A histidine set in a loop, with two more on a nearby strand, gave the target site its character. The target was a CHRD domain protein from Calidithermus, possibly a single domain of it, and the binder was a helical miniprotein of 68 residues. All structures and binding effects described here were computed, not measured.

Target sequence: MRKTFGIVGLLALTLALGACTQTTTATYKSELRGQNENPPVVTSATGTATATLRADGTLVINGSFKDLSSQLATAVGGGVHLHIGAPGVNGEVVSALSVQAASDLLSGTFSGEVKLDAEEKAALEAGNLYINVHSVTHTSGEIRGQLVKQ

Starting binder sequence: QAFFDDRDSEAFVRKLEAAIREPDPRFSPEETAQYKAQEFLRREGLEGDPEARALARRVRREYLKQLQ

Predicted complex (target, then binder):
């Protein structure tokens, strides 16, 4: 005769809460413009991006750019990066983004999934992460936009 | 927790320091150190590792202090 008393029922209650690490905790947008560069760049190029922050600290980025004044600088980490820096301040690369560019390298889309460290996550919350698109005549960046919380 | 073992970290730092010091006439030393650090992480398969990125950031920042 086996008695399964009390303790087994308590363990069964703990299972429902662990499954939601993929939950979006925040959404961000970026408008990429030459005037946001430091020093500012005069260009007709533009870009946009959206990003979602998951509960596990992963930032999921999707965006596009068009009308670069020269070819995407693919030799510079693929040409599109996530950076850490305040508006008007040039900062470090956090991660290269994956780029699917048109054959003339003047437009394209980009995406990335970036697990943020603590400094990077704090920067995101402060508005201090930005996306930068580099071109061969503007290797420091042609268009830039901060990720702004929605 | 294994990445921050002192022996592994010291070897990583030495290799990273060598990589970021390679000159590239297309860029300033600051820009070069940024891209070389990112390329190093990619080659090592560590670009997705936030602890490796944080260590590389510290190494790069220390190098740039030496240039000033």
């Amino acid at each position: 005769m086996r008695k399964t008393f009390g303790i087994v029922g308590l363990l069964a209650l703990t299972l429902a809460l662990g499954a939601c690490t993929q939950t979006t905790t925040a959404t961000y947008k970026s408008e990429l413009r030459g005037q946001n560069e430091n020093p500012p760049v005069v260009t007709s190029a533009t870009g946009t991006a959206t990003a979602t922050l998951r509960a596990d600290g992963t930032l999921v980025i999707n965006g596009s750019f068009k009308d670069l004044s020269s070819q995407l600088a693919t030799a510079v980490g693929g040409g599109v990066h996530l950076h850490i820096g305040a508006p008007g301040v040039n900062g470090e690369v956090v991660s290269a983004l994956s780029v699917q560019a048109a054959s003339d390298l003047l437009s394209g889309t980009f995406s990335g999934e970036v697990k943020l460290d603590a400094e990077e996550k704090a920067a995101l919350e402060a508005g201090n992460l930005y996306i930068n698109v580099h071109s061969v005549t503007h290797t420091s960046g042609e268009i830039r936009g901060q990720l702004v919380k929605q | 927790q294994a990445f921050f073992d002192d022996r592994d970290s010291e070897a990583f730092v030495r290799k990273l320091e060598a990589a970021i010091r390679e000159p590239d006439p297309r860029f300033s030393p600051e820009e070069t150190a940024q891209y070389k650090a990112q390329e190093f992480l990619r080659r090592e398969g560590l670009e997705g590792d936030p602890e490796a990125r944080a260590l590389a950031r510290r190494v790069r920042r220390e190098y740039l202090k030496q240039l000033q």

The starting binder, for which no reliable bound pose was found, served as the first parent. Each variant was compared with its parent and replaced it only if predicted to bind better.

The first variant combined R53K, R57M and R61M, and its predicted affinity was lower than the parent's. These mutations exchanged arginines of the binder's third helix for one lysine and two methionines, reducing its positive charge. Neither design settled into a dependable pose, so no contact could explain the decline.

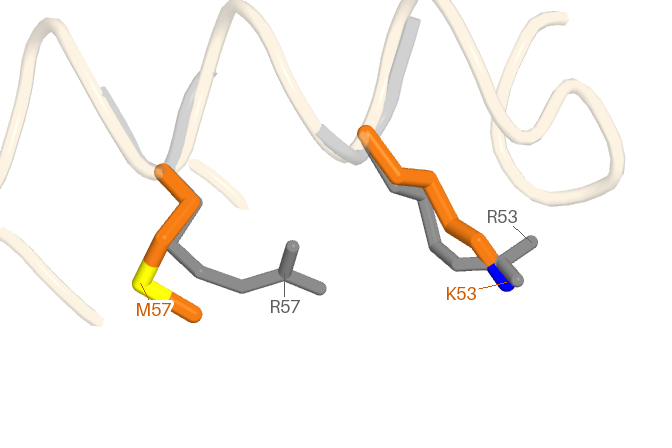
R53K and R57M, with the old binder overlaid on the new pose; close-ups show old side chains in gray, new ones in orange and target residues, none near enough here, in blue. Throughout, dashed lines are the polar contacts of just the one model drawn; a bond that most other predictions lack is treated as absent in the text.

The binder carrying Y35F roughly matched the parent in predicted binding. The mutation removed a hydroxyl group from an aromatic side chain in the second helix. The placement on the target stayed uncertain, and Tyr35 was kept.

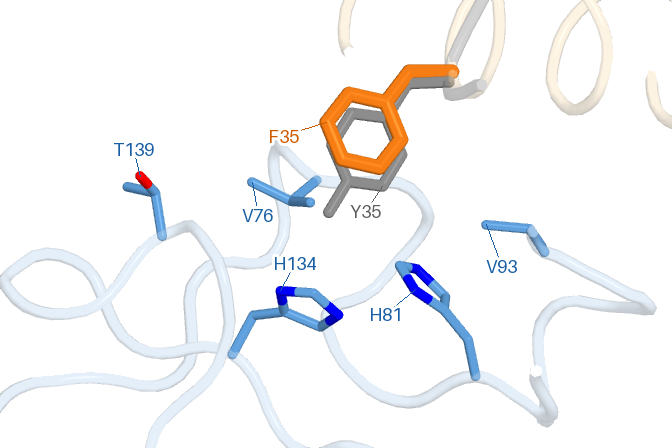
Y35F with target residues Val76, His81, Val93, His134 and Thr139.

Together, E47I and R53K rendered the binder less sticky toward the target in the model. An acidic loop residue became hydrophobic, while the third helix kept its charge but lost a guanidinium group. Without a trustworthy pose, the cause remained open.

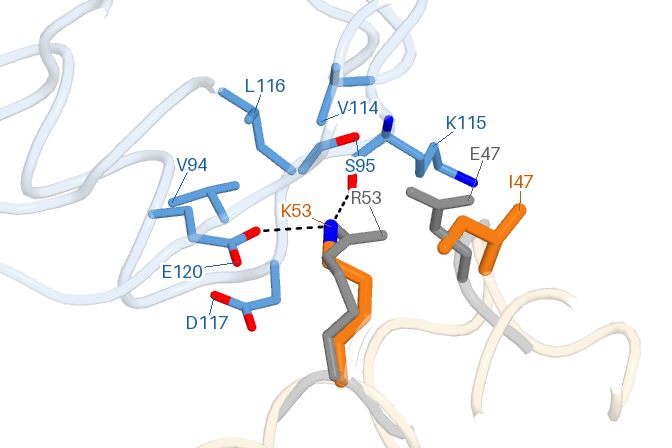
R53K and E47I with target residues Val94, Ser95, Lys115, Asp117 and Glu120.

The pair Q34A and R60L was predicted to leave the binder less able to bind. Both mutations replaced polar side chains with nonpolar ones, in the second and third helices respectively. Again there was no well-defined interface to interpret.

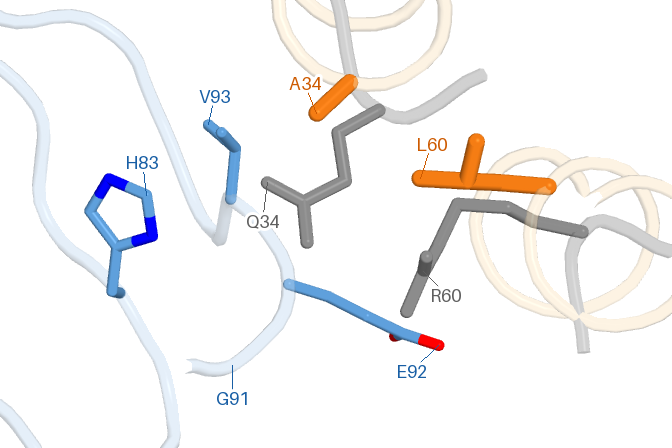
Q34A and R60L with target residues His83, Gly91, Glu92 and Val93.

With R53A and R57H, the computed association deteriorated. The pose was still unresolved, although a pattern was forming: every variant that had replaced the binder's Arg53, always alongside other mutations, had fared worse.

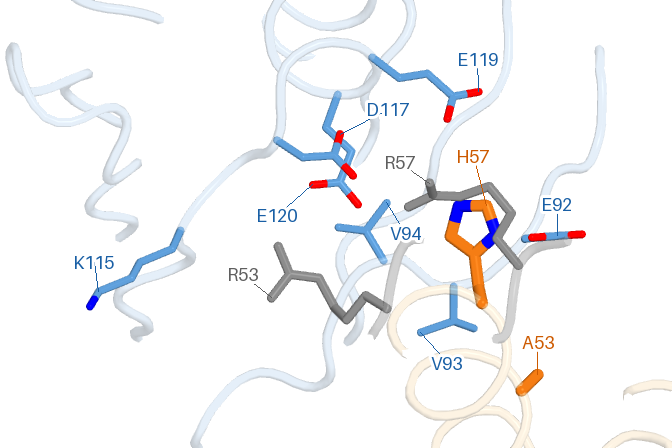
R57H and R53A with target residues Glu92, Val94, Asp117, Glu119 and Glu120.

The next variant combined E31N, Q38H and R60L, and its predicted affinity was higher than the parent's. A credible pose now emerged. In the binder's second helix, Asn31 formed a hydrogen bond with target Ser140, and His38 lay against target Val93 and Ser95. In the third helix, Leu60 rested on target Glu92.

A flat imidazole ring can cover an exposed strand, and leucine can meet the nonpolar stem of a glutamate, but the contribution of each mutation could not be separated. This variant became the parent.

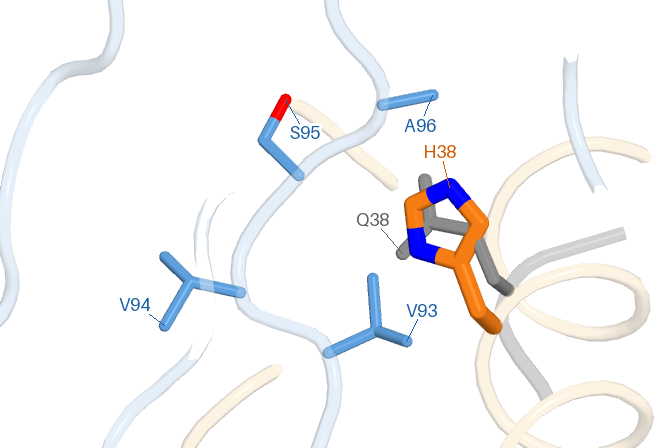
Q38H with target residues Val93, Val94, Ser95 and Ala96.

The binder carrying R42G and R57E fell far short of the new parent in predicted binding, and its pose became unreliable. Binder Arg42 had only grazed target Gly77, whereas Arg57 had formed salt bridges with target Asp117, Glu119 and Glu120. Placing a negative charge against this acidic cluster was the likelier cause, though glycine may also have loosened the second helix.

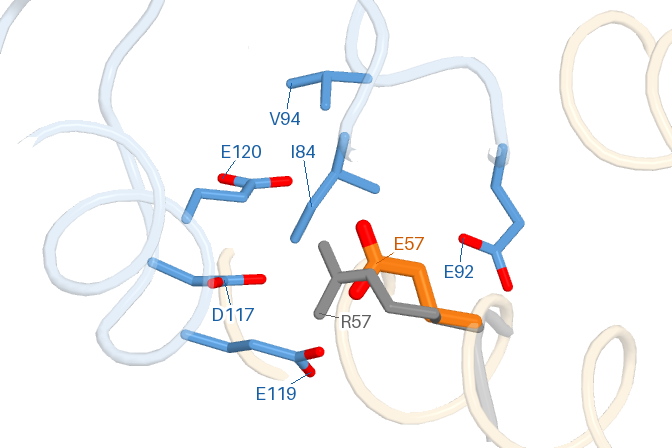
R57E, overlaid on the earlier pose, with target residues Glu92, Asp117, Glu119 and Glu120.

In the model, Q34E and L60D rendered the binder far less sticky, with no dependable pose remaining. Binder Gln34 had brushed target Gly91 and Glu92, and Leu60 had leaned on that same glutamate. Both mutations thus introduced carboxylates at positions facing an acidic residue, which suggested electrostatic repulsion.

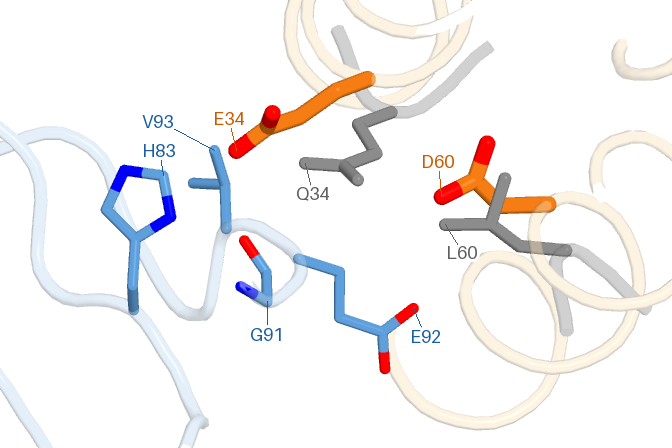
Q34E and L60D with target residues His83, Gly91, Glu92 and Val93.

The combination of Y35Q and R53E was expected to leave the binder much less able to bind. In the parent, Tyr35 had contacted target Val76, while Arg53 had formed a salt bridge with target Glu120 and a hydrogen bond to the backbone of target Lys115. Losing the ring, reversing the charge, or both could have explained why the variant no longer docked convincingly.

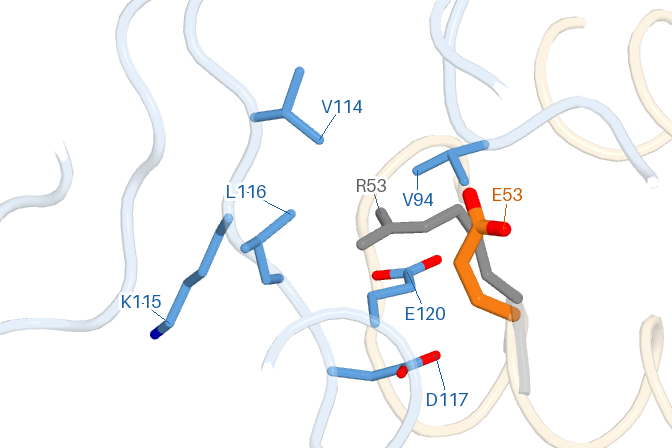
R53E, overlaid on the earlier pose, with target residues Val94, Lys115, Asp117 and Glu120.

With F27L and R53L, the predicted association deteriorated sharply and the pose became uncertain. Binder Phe27, in a loop, had rested on target Val76 and Thr139, and leucine offered a smaller surface without a ring. At position 53, leucine could supply neither the salt bridge nor the backbone hydrogen bond of arginine. A large loss was therefore possible even without a charge reversal.

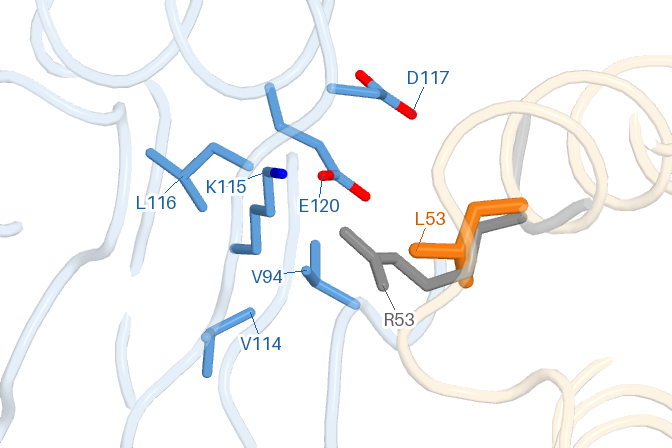
R53L, overlaid on the earlier pose, with target residues Val94, Lys115, Asp117 and Glu120.

For the variant with E22A, F27L and Q34H, computed affinity was lower than the parent's, and the pose was again in doubt. Binder Glu22 had made no lasting target contact, and Gln34 only a faint one. The loss of the Phe27 ring from target Val76 and Thr139 was a plausible cause, but F27L was never tested alone.

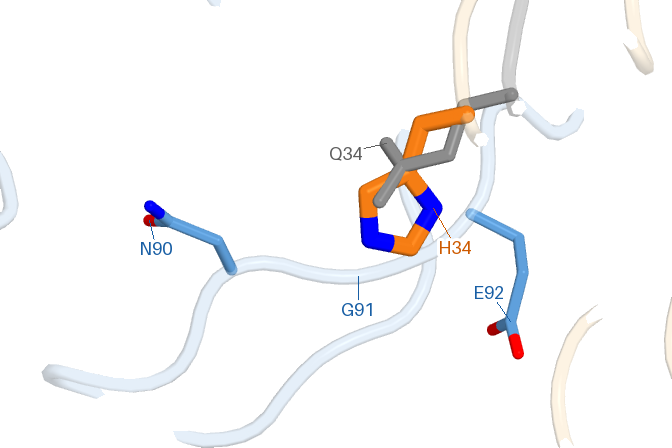
Q34H with target residues Asn90, Gly91 and Glu92.

The binder carrying D8E and Y35F outperformed the parent in predicted binding. Position 8, in the first helix, made no persistent target contact with either side chain. Whereas binder Tyr35 had met only target Val76, Phe35 also reached target His81, Val93 and His134.

Removing the hydroxyl may have let the ring settle among these valines and histidines, although a contribution from D8E could not be excluded. Y35F had been neutral in the starting binder, perhaps because that design lacked a defined interface in which it could matter. Both mutations were carried forward.

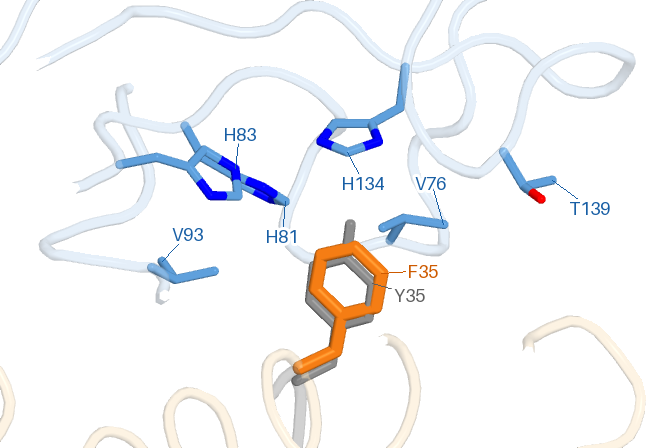
Y35F with target residues Val76, His81, His83, Val93 and His134.

Together, Q34A, E39D and D49V rendered the binder less sticky in the calculations. In this parent, Gln34 lay against target Glu92, a contact that Ala34 did not maintain. Binder positions 39 and 49 had no stable target partner before or after, which directed suspicion toward position 34.

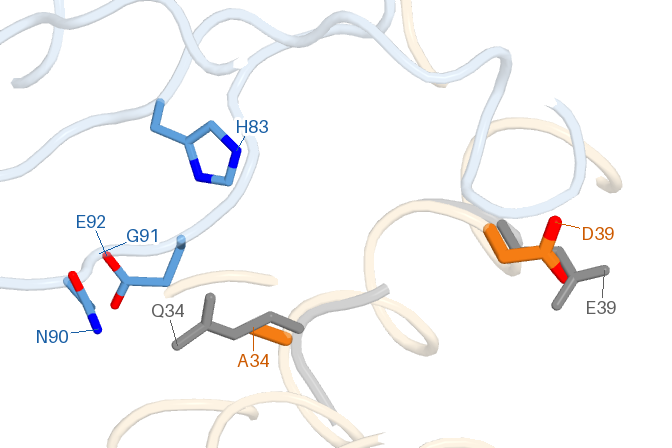
Q34A and E39D with target residues His83, Asn90, Gly91 and Glu92.

On its own, Q34A was predicted to leave the binder less able to bind. This time Ala34 still touched target Glu92, while binder Arg61 lost its contact with that residue. The single mutation showed that glutamine was preferred, presumably for its length and polar amide, although the contacts did not fully explain why.

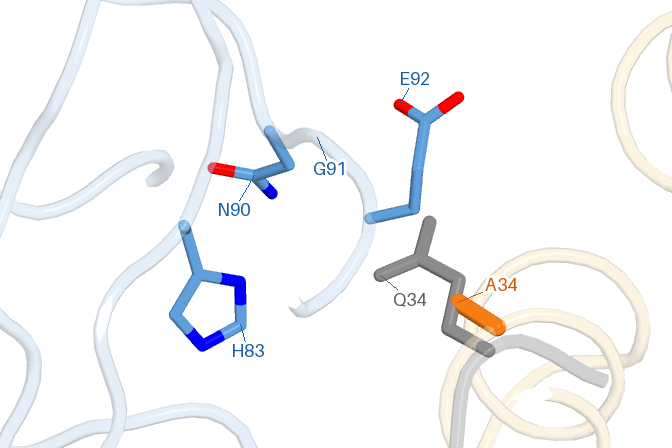
Q34A with target residues His83, Asn90, Gly91 and Glu92.

With E22A and F35H, the modelled association improved. Binder position 22 still had no regular target partner. His35 kept the contacts with target Val93 and His134 but gave up those with Val76 and His81. Elsewhere, binder Gln34 gained a hydrogen bond to the backbone of target Asn90 and a contact with Gly91, and binder Arg57 came to rest on target Glu92 as Arg61 left it.

The smaller ring may have allowed the second helix to seat differently, or the removal of a negative charge may have helped against an acidic site. Neither mutation was isolated, and both passed into the parent.

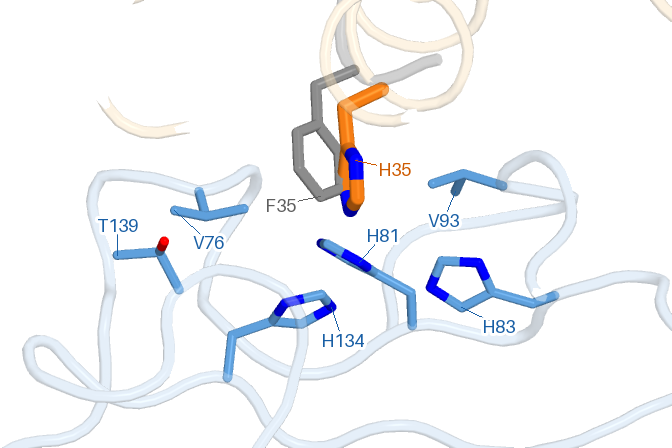
F35H with target residues Val76, His81, Val93 and His134.

For the K15V variant, predicted affinity was higher than the parent's. Neither lysine nor valine at this first-helix position held a target contact, so the effect was presumably indirect. New contacts formed between binder Phe27 and target Ser140, binder Glu47 and target Ser95, and binder Arg53 and target Val94.

Meanwhile, binder Phe27 left target Val76, and backbone hydrogen bonds were lost between binder Arg26 and target Thr139 and between binder His38 and target Ala96. This exchange gave no clear reason for the gain. The mutation was retained.

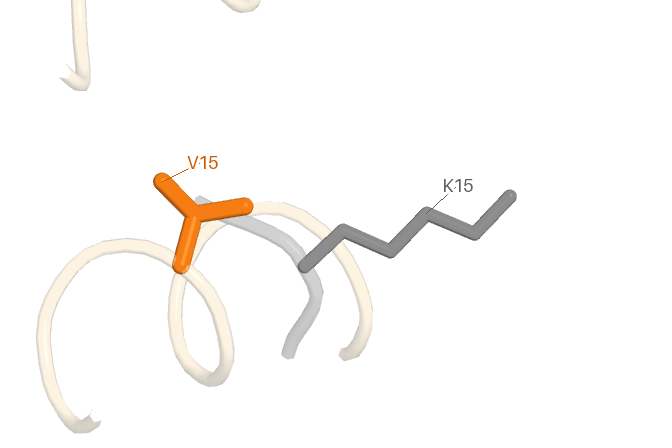
K15V, with the old binder overlaid on the new pose and no target residue near enough to draw.

The K15V variant was the best design overall, with a confidently modelled interface and far better predicted binding than the start. It carried D8E, K15V, E22A, E31N, Y35H, Q38H and R60L.

Final binder sequence: QAFFDDRESEAFVRVLEAAIRAPDPRFSPENTAQHKAHEFLRREGLEGDPEARALARRVLREYLKQLQ

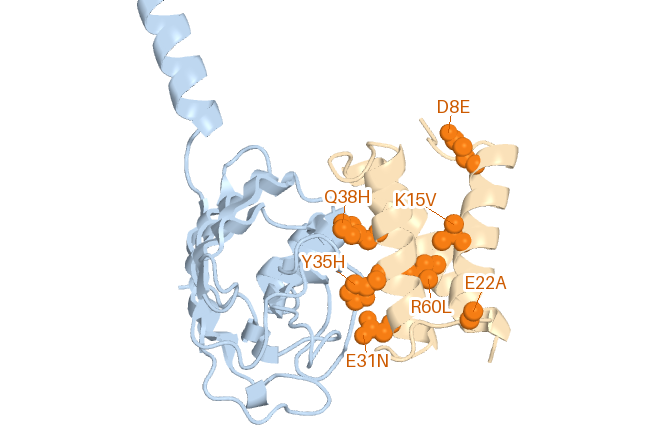
The final complex, with the target in pale blue, the binder in pale orange and side chains that differ from the start as orange spheres.

Against this target, the predictions favored arginines along the binder's third helix, facing the acidic cluster. In the final model, binder Arg53 paired with target Glu120 and the Lys115 backbone, Arg57 with target Asp117, Glu119 and Glu120, and Arg61 with target Glu92 and Glu119. Beside them, the compact binder residues Pro50 and Ala54 fitted against target Asp117.

In the second helix, the predictions favored histidine rings at positions 35 and 38, over target Val93, and glutamine at 34, reaching the backbone of target Asn90. The binder's loops supplied an aromatic Phe27 against target Thr139 and Ser140, Arg26 against Thr139, and Glu47 as a hydrogen-bond partner for target Ser95 and the Ala96 backbone. Binder Asn31 and Leu60 arrived with the first credible pose but were not among the final contacts.

The changes to avoid, as computed, were acidic residues at binder positions 34, 53, 57 and 60, replacement of Arg53 or Arg57, loss of the ring at 27 or 35, and alanine at 34. Only the last was demonstrated by a single mutation, and the rest were inferred from combinations.